# Side-chain substitutions in a minibinder against a Roadblock/LC7 protein

The target was a Roadblock/LC7 domain-containing protein from *Jannaschia seohaensis*.

Target sequence: MTHDALRNFRHKIAGCEIALLMDLSTGTVLAWDSDLKWPQEELDALCGLAARLLSAAPGNGPEMGMMRAMLATETGCQVFQRGTPQGDEVFGCILAPEAAIDDVFEAAAWVFDDLLPGDRAALA

Starting binder: MRRVELDPEAGLSEYEILVPPEFLKEVVRQARRLAKRYEVEIPVGEDGRIHVWFTPAEEARRRR

Co-folded model of the target and the binder:
């Protein structure tokens, strides 16, 4: 189940305030897990940020394989990762400033590994 | 590469860094230190290219 994969990510990465799966083609959050309540407006904003960072600028590098992005701010880090190149499914998370982020991209890839075999529930 | 150094005050508002993926941890650590004064964007390609952009924190807040 998608929610279990997100919860497992948060168990692996201490300091993860929210983990979510997004569909950038529709601009929607498909699922999320957090100990905090998150207004829909904030979830939608994360979708928008992911779309901007992952479609970022041909002028800064090759578009092919732009699979991952991070945004570091004073309040912490936001991390986004596509499931496949050019795919619309994106994993996202927000990490507190004290979070251990050494393996965050690897752990994000595991989220998609958990999802691929049995996550085709969209048009059930 | 023994070390990657990020310097937003080198007169550039953005950096393009071509480093192996294993240096991503060091780039992220430096970005977190700089995040007190900047918003730091780090897109990463599958080919190992790491890009780093800096926006002063006050400017980034106005855009949000």

All structures and changes in binding described here came from computation, not experiment.

## 1. Arg29His + Ala35Thr + Glu39Phe + Arg49Ile

In the starting binder, the first parent, Arg29 formed a salt bridge with target Asp102. Ala35 lay against target Ala72 and Thr73, Glu39 touched Leu71 and Thr73, and Arg49 had no stable contact. The variant ranked worse. It could not be placed reliably on the target, leaving the cause unclear.

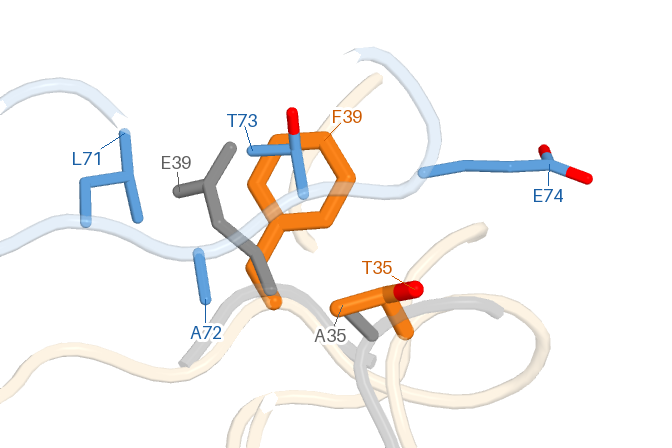
Ala35Thr and Glu39Phe near target Leu71 to Glu74, with old side chains gray, new ones orange and target residues blue. Only one of the repeated predictions is pictured each time, with dashes for its possible hydrogen bonds; only those that persist from model to model count as bonds in the text.

## 2. Leu24Met + Arg32Leu + Val44Leu + Trp53Thr

On the binder's first helix, Leu24 rested on target Phe105, while Arg32 touched Cys77 and Ile101 and hydrogen-bonded to the backbone of Pro97 and Ala99. Val44 paired with target Met67 and Arg68, and Trp53 grazed Ala57.

Binding was predicted to weaken. Leu32 kept only Ile101, having no polar group for the backbone oxygens. Met24 lost Phe105, and Leu44 lost the Met67 bond. Any of these could have contributed.

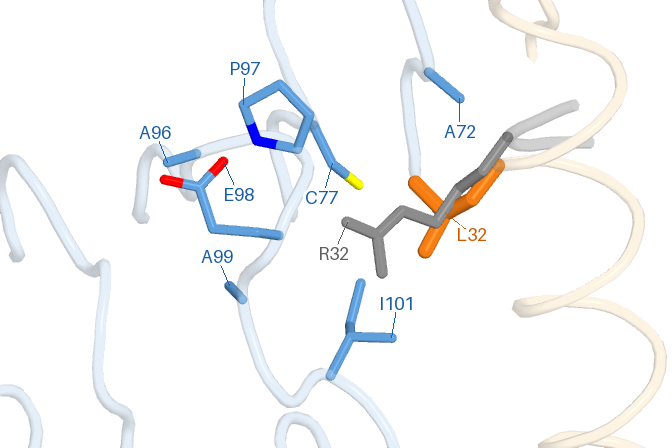
Arg32Leu beside target Cys77, Pro97, Ala99 and Ile101.

## 3. Glu16Gln + Tyr38Ala

Binder Glu16 made no lasting target contact, and Tyr38, on the second strand, only brushed target Ala72. The result was a large predicted loss, with no dependable bound arrangement. Such sparse contacts did not explain it, though the tyrosine may have supported the binder's own fold.

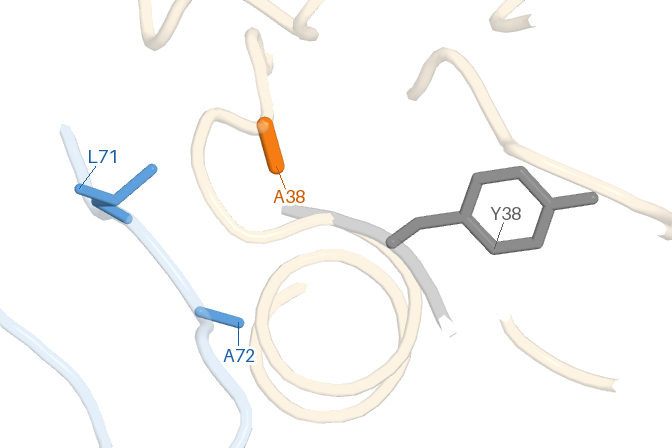
Tyr38Ala near target Leu71 and Ala72, with the variant laid onto the parent's pose.

## 4. Pro43Leu + Gly45Glu

Both positions lay on the binder's second strand, where Pro43 touched target Met66 and Gly45 skimmed Gly65 and Met66. This variant was predicted to bind more tightly and became the parent.

Leu43 reached target Leu53 and Ala69 as well as Met66, and Glu45 settled against Met66. Leucine plausibly covered this hydrophobic patch better, and both new residues generally suit a strand better than proline or glycine.

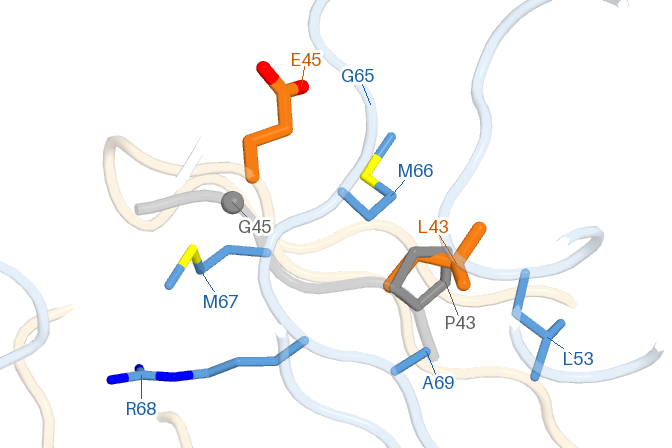
Pro43Leu and Gly45Glu with target Leu53, Met66 and Ala69.

## 5. Leu43Ile + Glu46Tyr

Binder Leu43 covered target Leu53, Met66 and Ala69, and Glu46, in the following loop, touched Pro85. Predicted binding was essentially unchanged, so the parent stayed. Ile43 reached the same patch, suggesting that either isomer fitted. Tyr46 added contact with target Met67 and a backbone bond to Gly65, without net benefit.

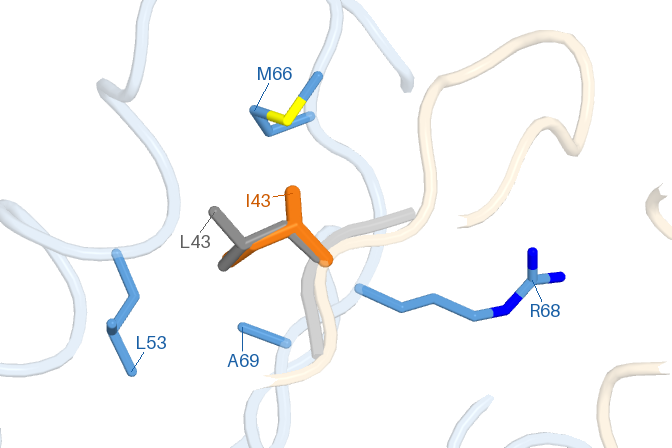
Leu43Ile against target Leu53, Met66 and Ala69.

## 6. Arg29Ile + Ile42Val

Binder Arg29 was salt-bridged to target Asp102, while Ile42 met Met70 through both backbone and side chain. The variant ranked level with the parent and was not kept. Ile29 still touched Asp102, Val42 preserved the Met70 contacts, and binder Val28 gained Phe105. The salt bridge was apparently dispensable, or its loss was offset.

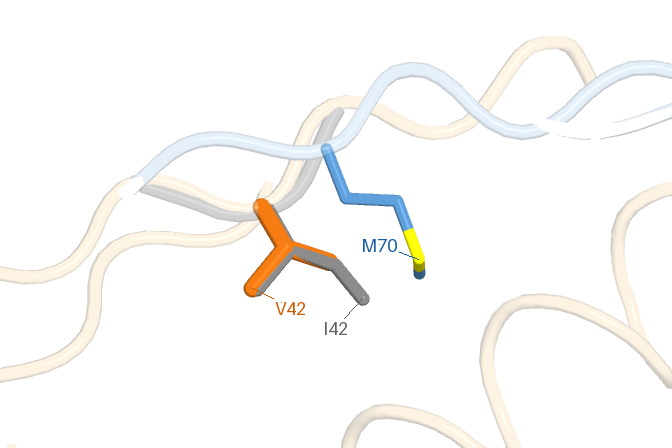
Ile42Val beside target Met70.

## 7. Lys25Ser + Ala31Gly + Val40Ile + Glu46Asp

Binder Lys25 touched target Asp102 and formed a salt bridge with Asp103. Ala31 grazed target Ala72, Val40 paired with its backbone, and Glu46 touched Pro85. A large predicted loss followed.

Ser25 hydrogen-bonded to Asp102, Ile40 pressed on Ala72, and Asp46 paired with Arg68. However, the binder shifted, costing Arg29 its salt bridge and Arg32 its hold on Ala99 and Ile101. Extra bulk at 40 or a helix loosened by glycine may have been responsible.

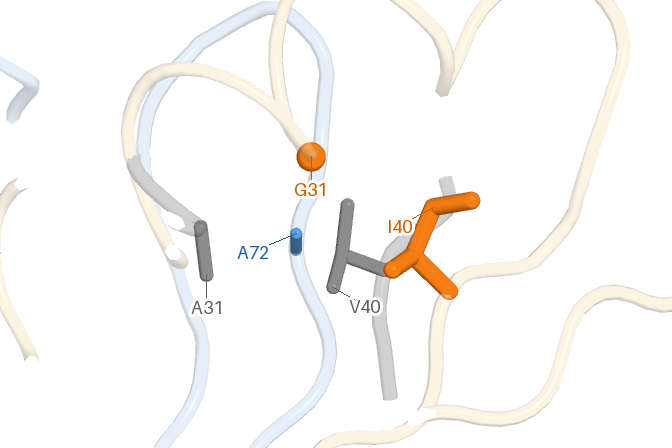
Val40Ile and Ala31Gly around target Ala72.

## 8. Leu24Gln + Ala35Leu + Glu41Arg + Ile42Leu

Binder Leu24, Glu41 and Ile42 touched target Phe105, Leu53 and Met70, respectively. Ala35 sat against Ala72 and Thr73, with a backbone bond to Glu74. The variant was predicted to bind far more weakly.

Gln24 hardly reached Phe105, and Leu35 lost the Glu74 bond. Arg41 and Leu42 kept their partners, but binder Val28 lost Met70 and Leu43 lost Leu53. Crowding at 35 and added polarity at 24 were plausible causes.

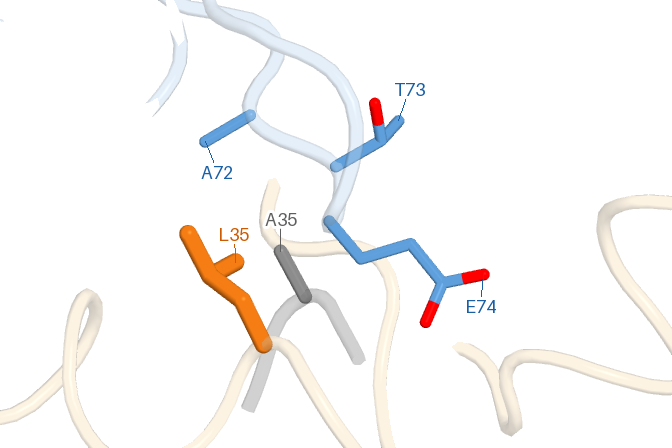
Ala35Leu against target Ala72, Thr73 and Glu74.

## 9. Asp7Lys + Glu41Ile + Ile42Val + Glu46Pro

Binder Asp7 had no steady partner, whereas Glu41, Ile42 and Glu46 touched target Leu53, Met70 and Pro85, respectively. These substitutions gave a predicted gain and were all carried forward.

Ile41 spanned target Leu53 and Leu71, and Pro46 added Met64 and Met67 to its Pro85 contact. Val42 held Met70, and binder Val28 again gained Phe105. Replacing glutamates with nonpolar residues probably suited these hydrophobic surfaces, although neither replacement was tested alone.

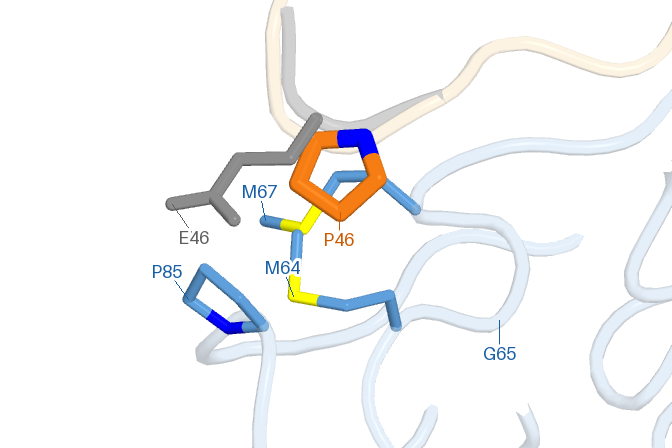
Glu46Pro among target Met64, Met67 and Pro85.

## 10. Tyr15Gln + Ile17Phe + Trp53Arg + Phe54Ile

These residues, on the binder's first and third strands, had no consistent contact with the target. The variant ranked better and became the parent. Among the new residues, only Arg53 even brushed the target, at Ala56. Contacts did not explain the gain, which may have arisen within the binder's fold.

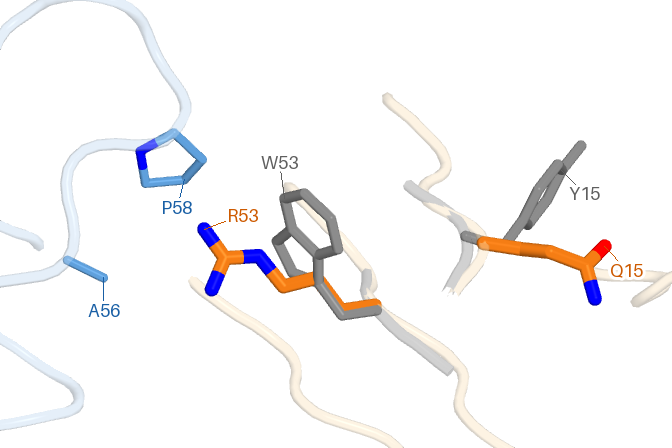
Trp53Arg and Tyr15Gln, shown with target Ala56 and Pro58.

## 11. Lys25Asn + Ala35Gln + Lys36Gly + Tyr38Thr

Binder Lys25 formed salt bridges with target Asp103 and Glu106, and Ala35 nestled against Ala72 to Glu74. Lys36 and Tyr38 lightly touched that same stretch. Predicted binding fell sharply.

Asn25 offered only a hydrogen bond to Asp103, while Gln35 kept alanine's contacts and added a bond to the Thr73 backbone. The lost charge pairing may have mattered, as may changes to the fold from Gly36 and Thr38.

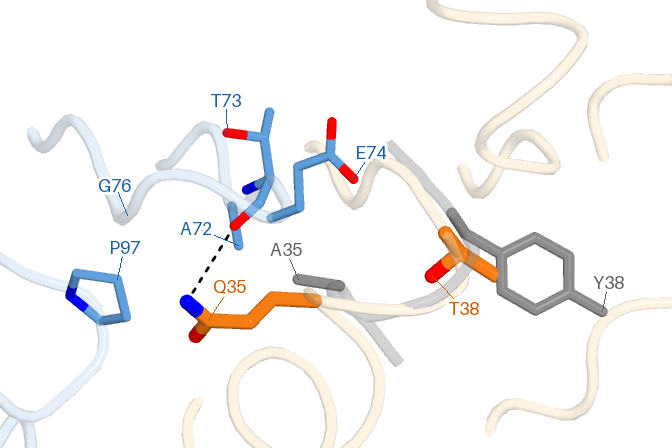
Ala35Gln and Tyr38Thr near target Ala72, Thr73 and Glu74.

## 12. Ala35Asn + Tyr38Thr + Glu39Tyr + Pro46Tyr

Binder Ala35 and Tyr38 bordered target Ala72 and Thr73, Glu39 touched Leu71, and Pro46 lay on Met64 and Pro85. This variant ranked far worse.

The binder shifted: Asn35 and Thr38 lost contact, and Tyr46 moved to target Met66. The backbone bond to target Ala72 passed from Val40 to Ile41, which left Leu53, suggesting that the strand pairing had slipped. Tyr46 had been tolerated in variant 5, making the changes at 35, 38 and 39 likelier causes.

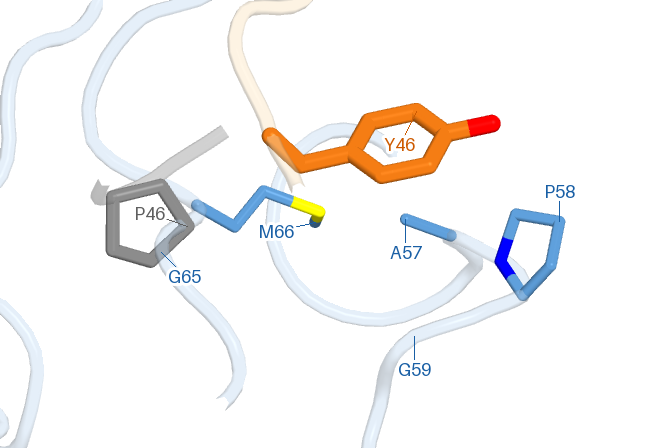
Pro46Tyr near target Pro58, Gly65 and Met66, with the parent laid onto the new pose.

## 13. Val28Phe + Ile41Tyr + Val42Ile + Glu45Lys

Binder Val28 sat among target Met70, Ile101 and Phe105. Along the strand, Ile41 touched Leu53 and Leu71, Val42 touched Met70, and Glu45 touched Met66. The outcome was a predicted loss.

Phe28 additionally reached Asp102 and Val104, and Tyr41 and Ile42 kept their partners, but Lys45 scarcely met Met66. Salt bridges from binder Lys25 to Glu106 and from Arg61 to Glu74 disappeared. The larger side chains may have pushed the surfaces apart.

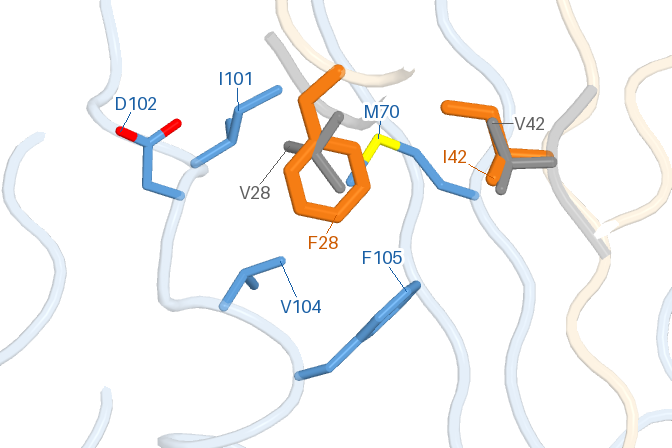
Val28Phe and Val42Ile with target Met70, Ile101 and Phe105.

## 14. Arg32Lys + Lys36Glu + Val44Tyr + Pro46Met

Binder Arg32 bonded to the backbone of target Pro97 and Ala99, and Lys36 grazed Glu74. Val44 paired with Met67 and Arg68, and Pro46 touched Met64 and Pro85. The variant was predicted to bind more weakly.

Lys32 and Tyr44 preserved their contacts, while Met46 traded Met64 for Gly65 and Met67. These small differences gave no clear explanation, though Glu36 may have repelled target Glu74.

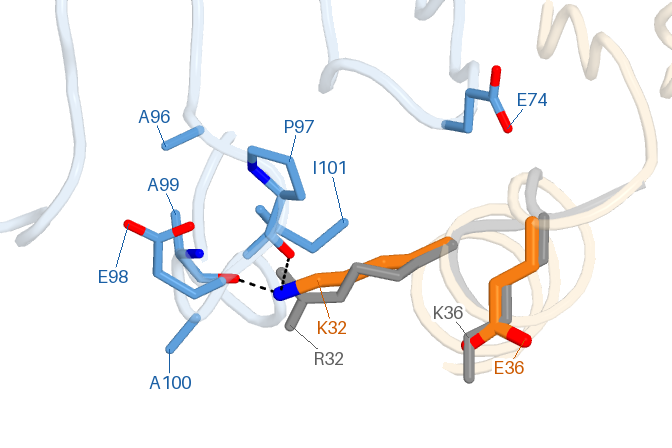
Arg32Lys and Lys36Glu with target Glu74, Pro97, Ala99 and Ile101.

## 15. Glu39Ile + Leu43Val + His51Met + Arg53Lys

Binder Glu39 touched target Leu71, and Leu43 covered Leu53, Met66 and Ala69. His51 rested on target Pro58, and Arg53 skimmed Ala56. The variant ranked below the parent.

Ile39 switched to Thr73, Val43 retained only Met66, and Met51 and Lys53 had no stable partners. Binder Pro46 also lost Pro85. Thinner packing across this region probably accounted for the result.

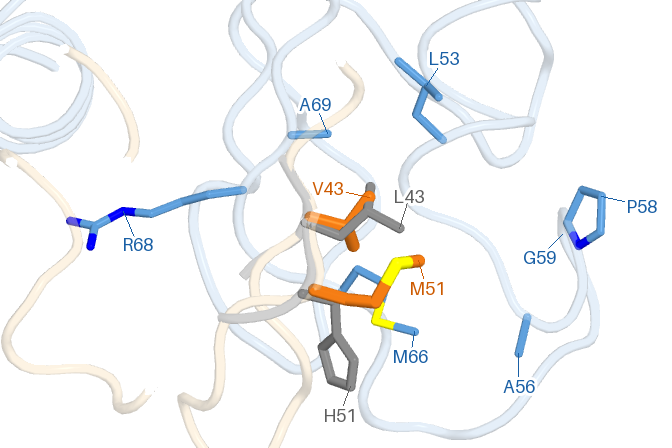
Leu43Val and His51Met near target Leu53, Pro58, Met66 and Ala69.

## 16. Leu43Val + Arg61Gly

Binder Leu43 lay on the patch around target Leu53, and Arg61, in the second helix, formed a salt bridge with Glu74. Weaker binding was predicted. Val43 touched Met66 and Ala69 but again missed Leu53, and Gly61 lost the salt bridge. Valine seemed too short, though its effect was not separated from that of Gly61.

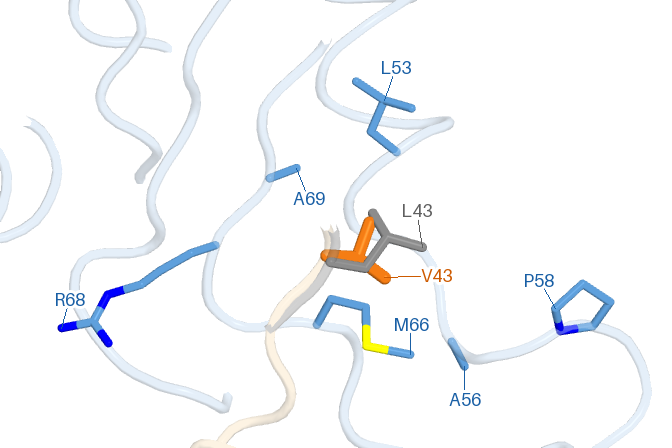
Leu43Val with target Leu53, Met66 and Ala69.

## The resulting design

Variant 10, which also carried the substitutions of variants 4 and 9, was the best overall. It was predicted to bind far more tightly than the starting binder, with a confidently modelled interface.

Final binder: MRRVELKPEAGLSEQEFLVPPEFLKEVVRQARRLAKRYEVIVLVEPDGRIHVRITPAEEARRRR

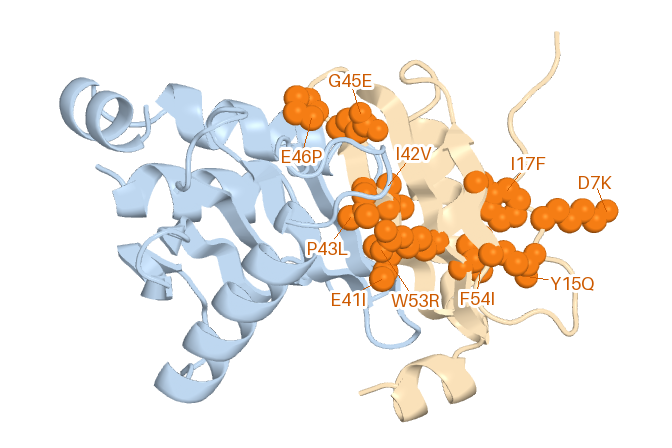
The final complex, with the target pale blue, the binder pale orange and side chains that differ from the start as orange spheres.

## What the predictions favor

The predictions favored a binder strand that paired, through Val40, Val42 and Val44, with the target backbone from Met67 to Ala72. Its best side chains were largely nonpolar: isoleucine at 41 for target Leu53 and Leu71, valine or isoleucine at 42 for Met70, and leucine or isoleucine at 43 for Leu53, Met66 and Ala69. Glu45 on target Met66 and Pro46 against Met64 and Pro85 extended this surface.

On the first helix, they favored aliphatic Leu24 and Val28 against target Phe105, with Val28 also meeting Met70 and Ile101. Positive residues suited the surroundings: Lys25 for target Asp103 and Glu106, Arg32 for the Pro97 and Ala99 backbone, and, from the second helix, Arg61 for Glu74. The Arg29 salt bridge appeared less important.

The changes to avoid were enlarging Ala35 or Val28, replacing Tyr38, shortening Leu43 to valine, and removing the charge at 25. Each appeared only in variants that ranked worse, but always alongside other substitutions, so these cautions remain inferences.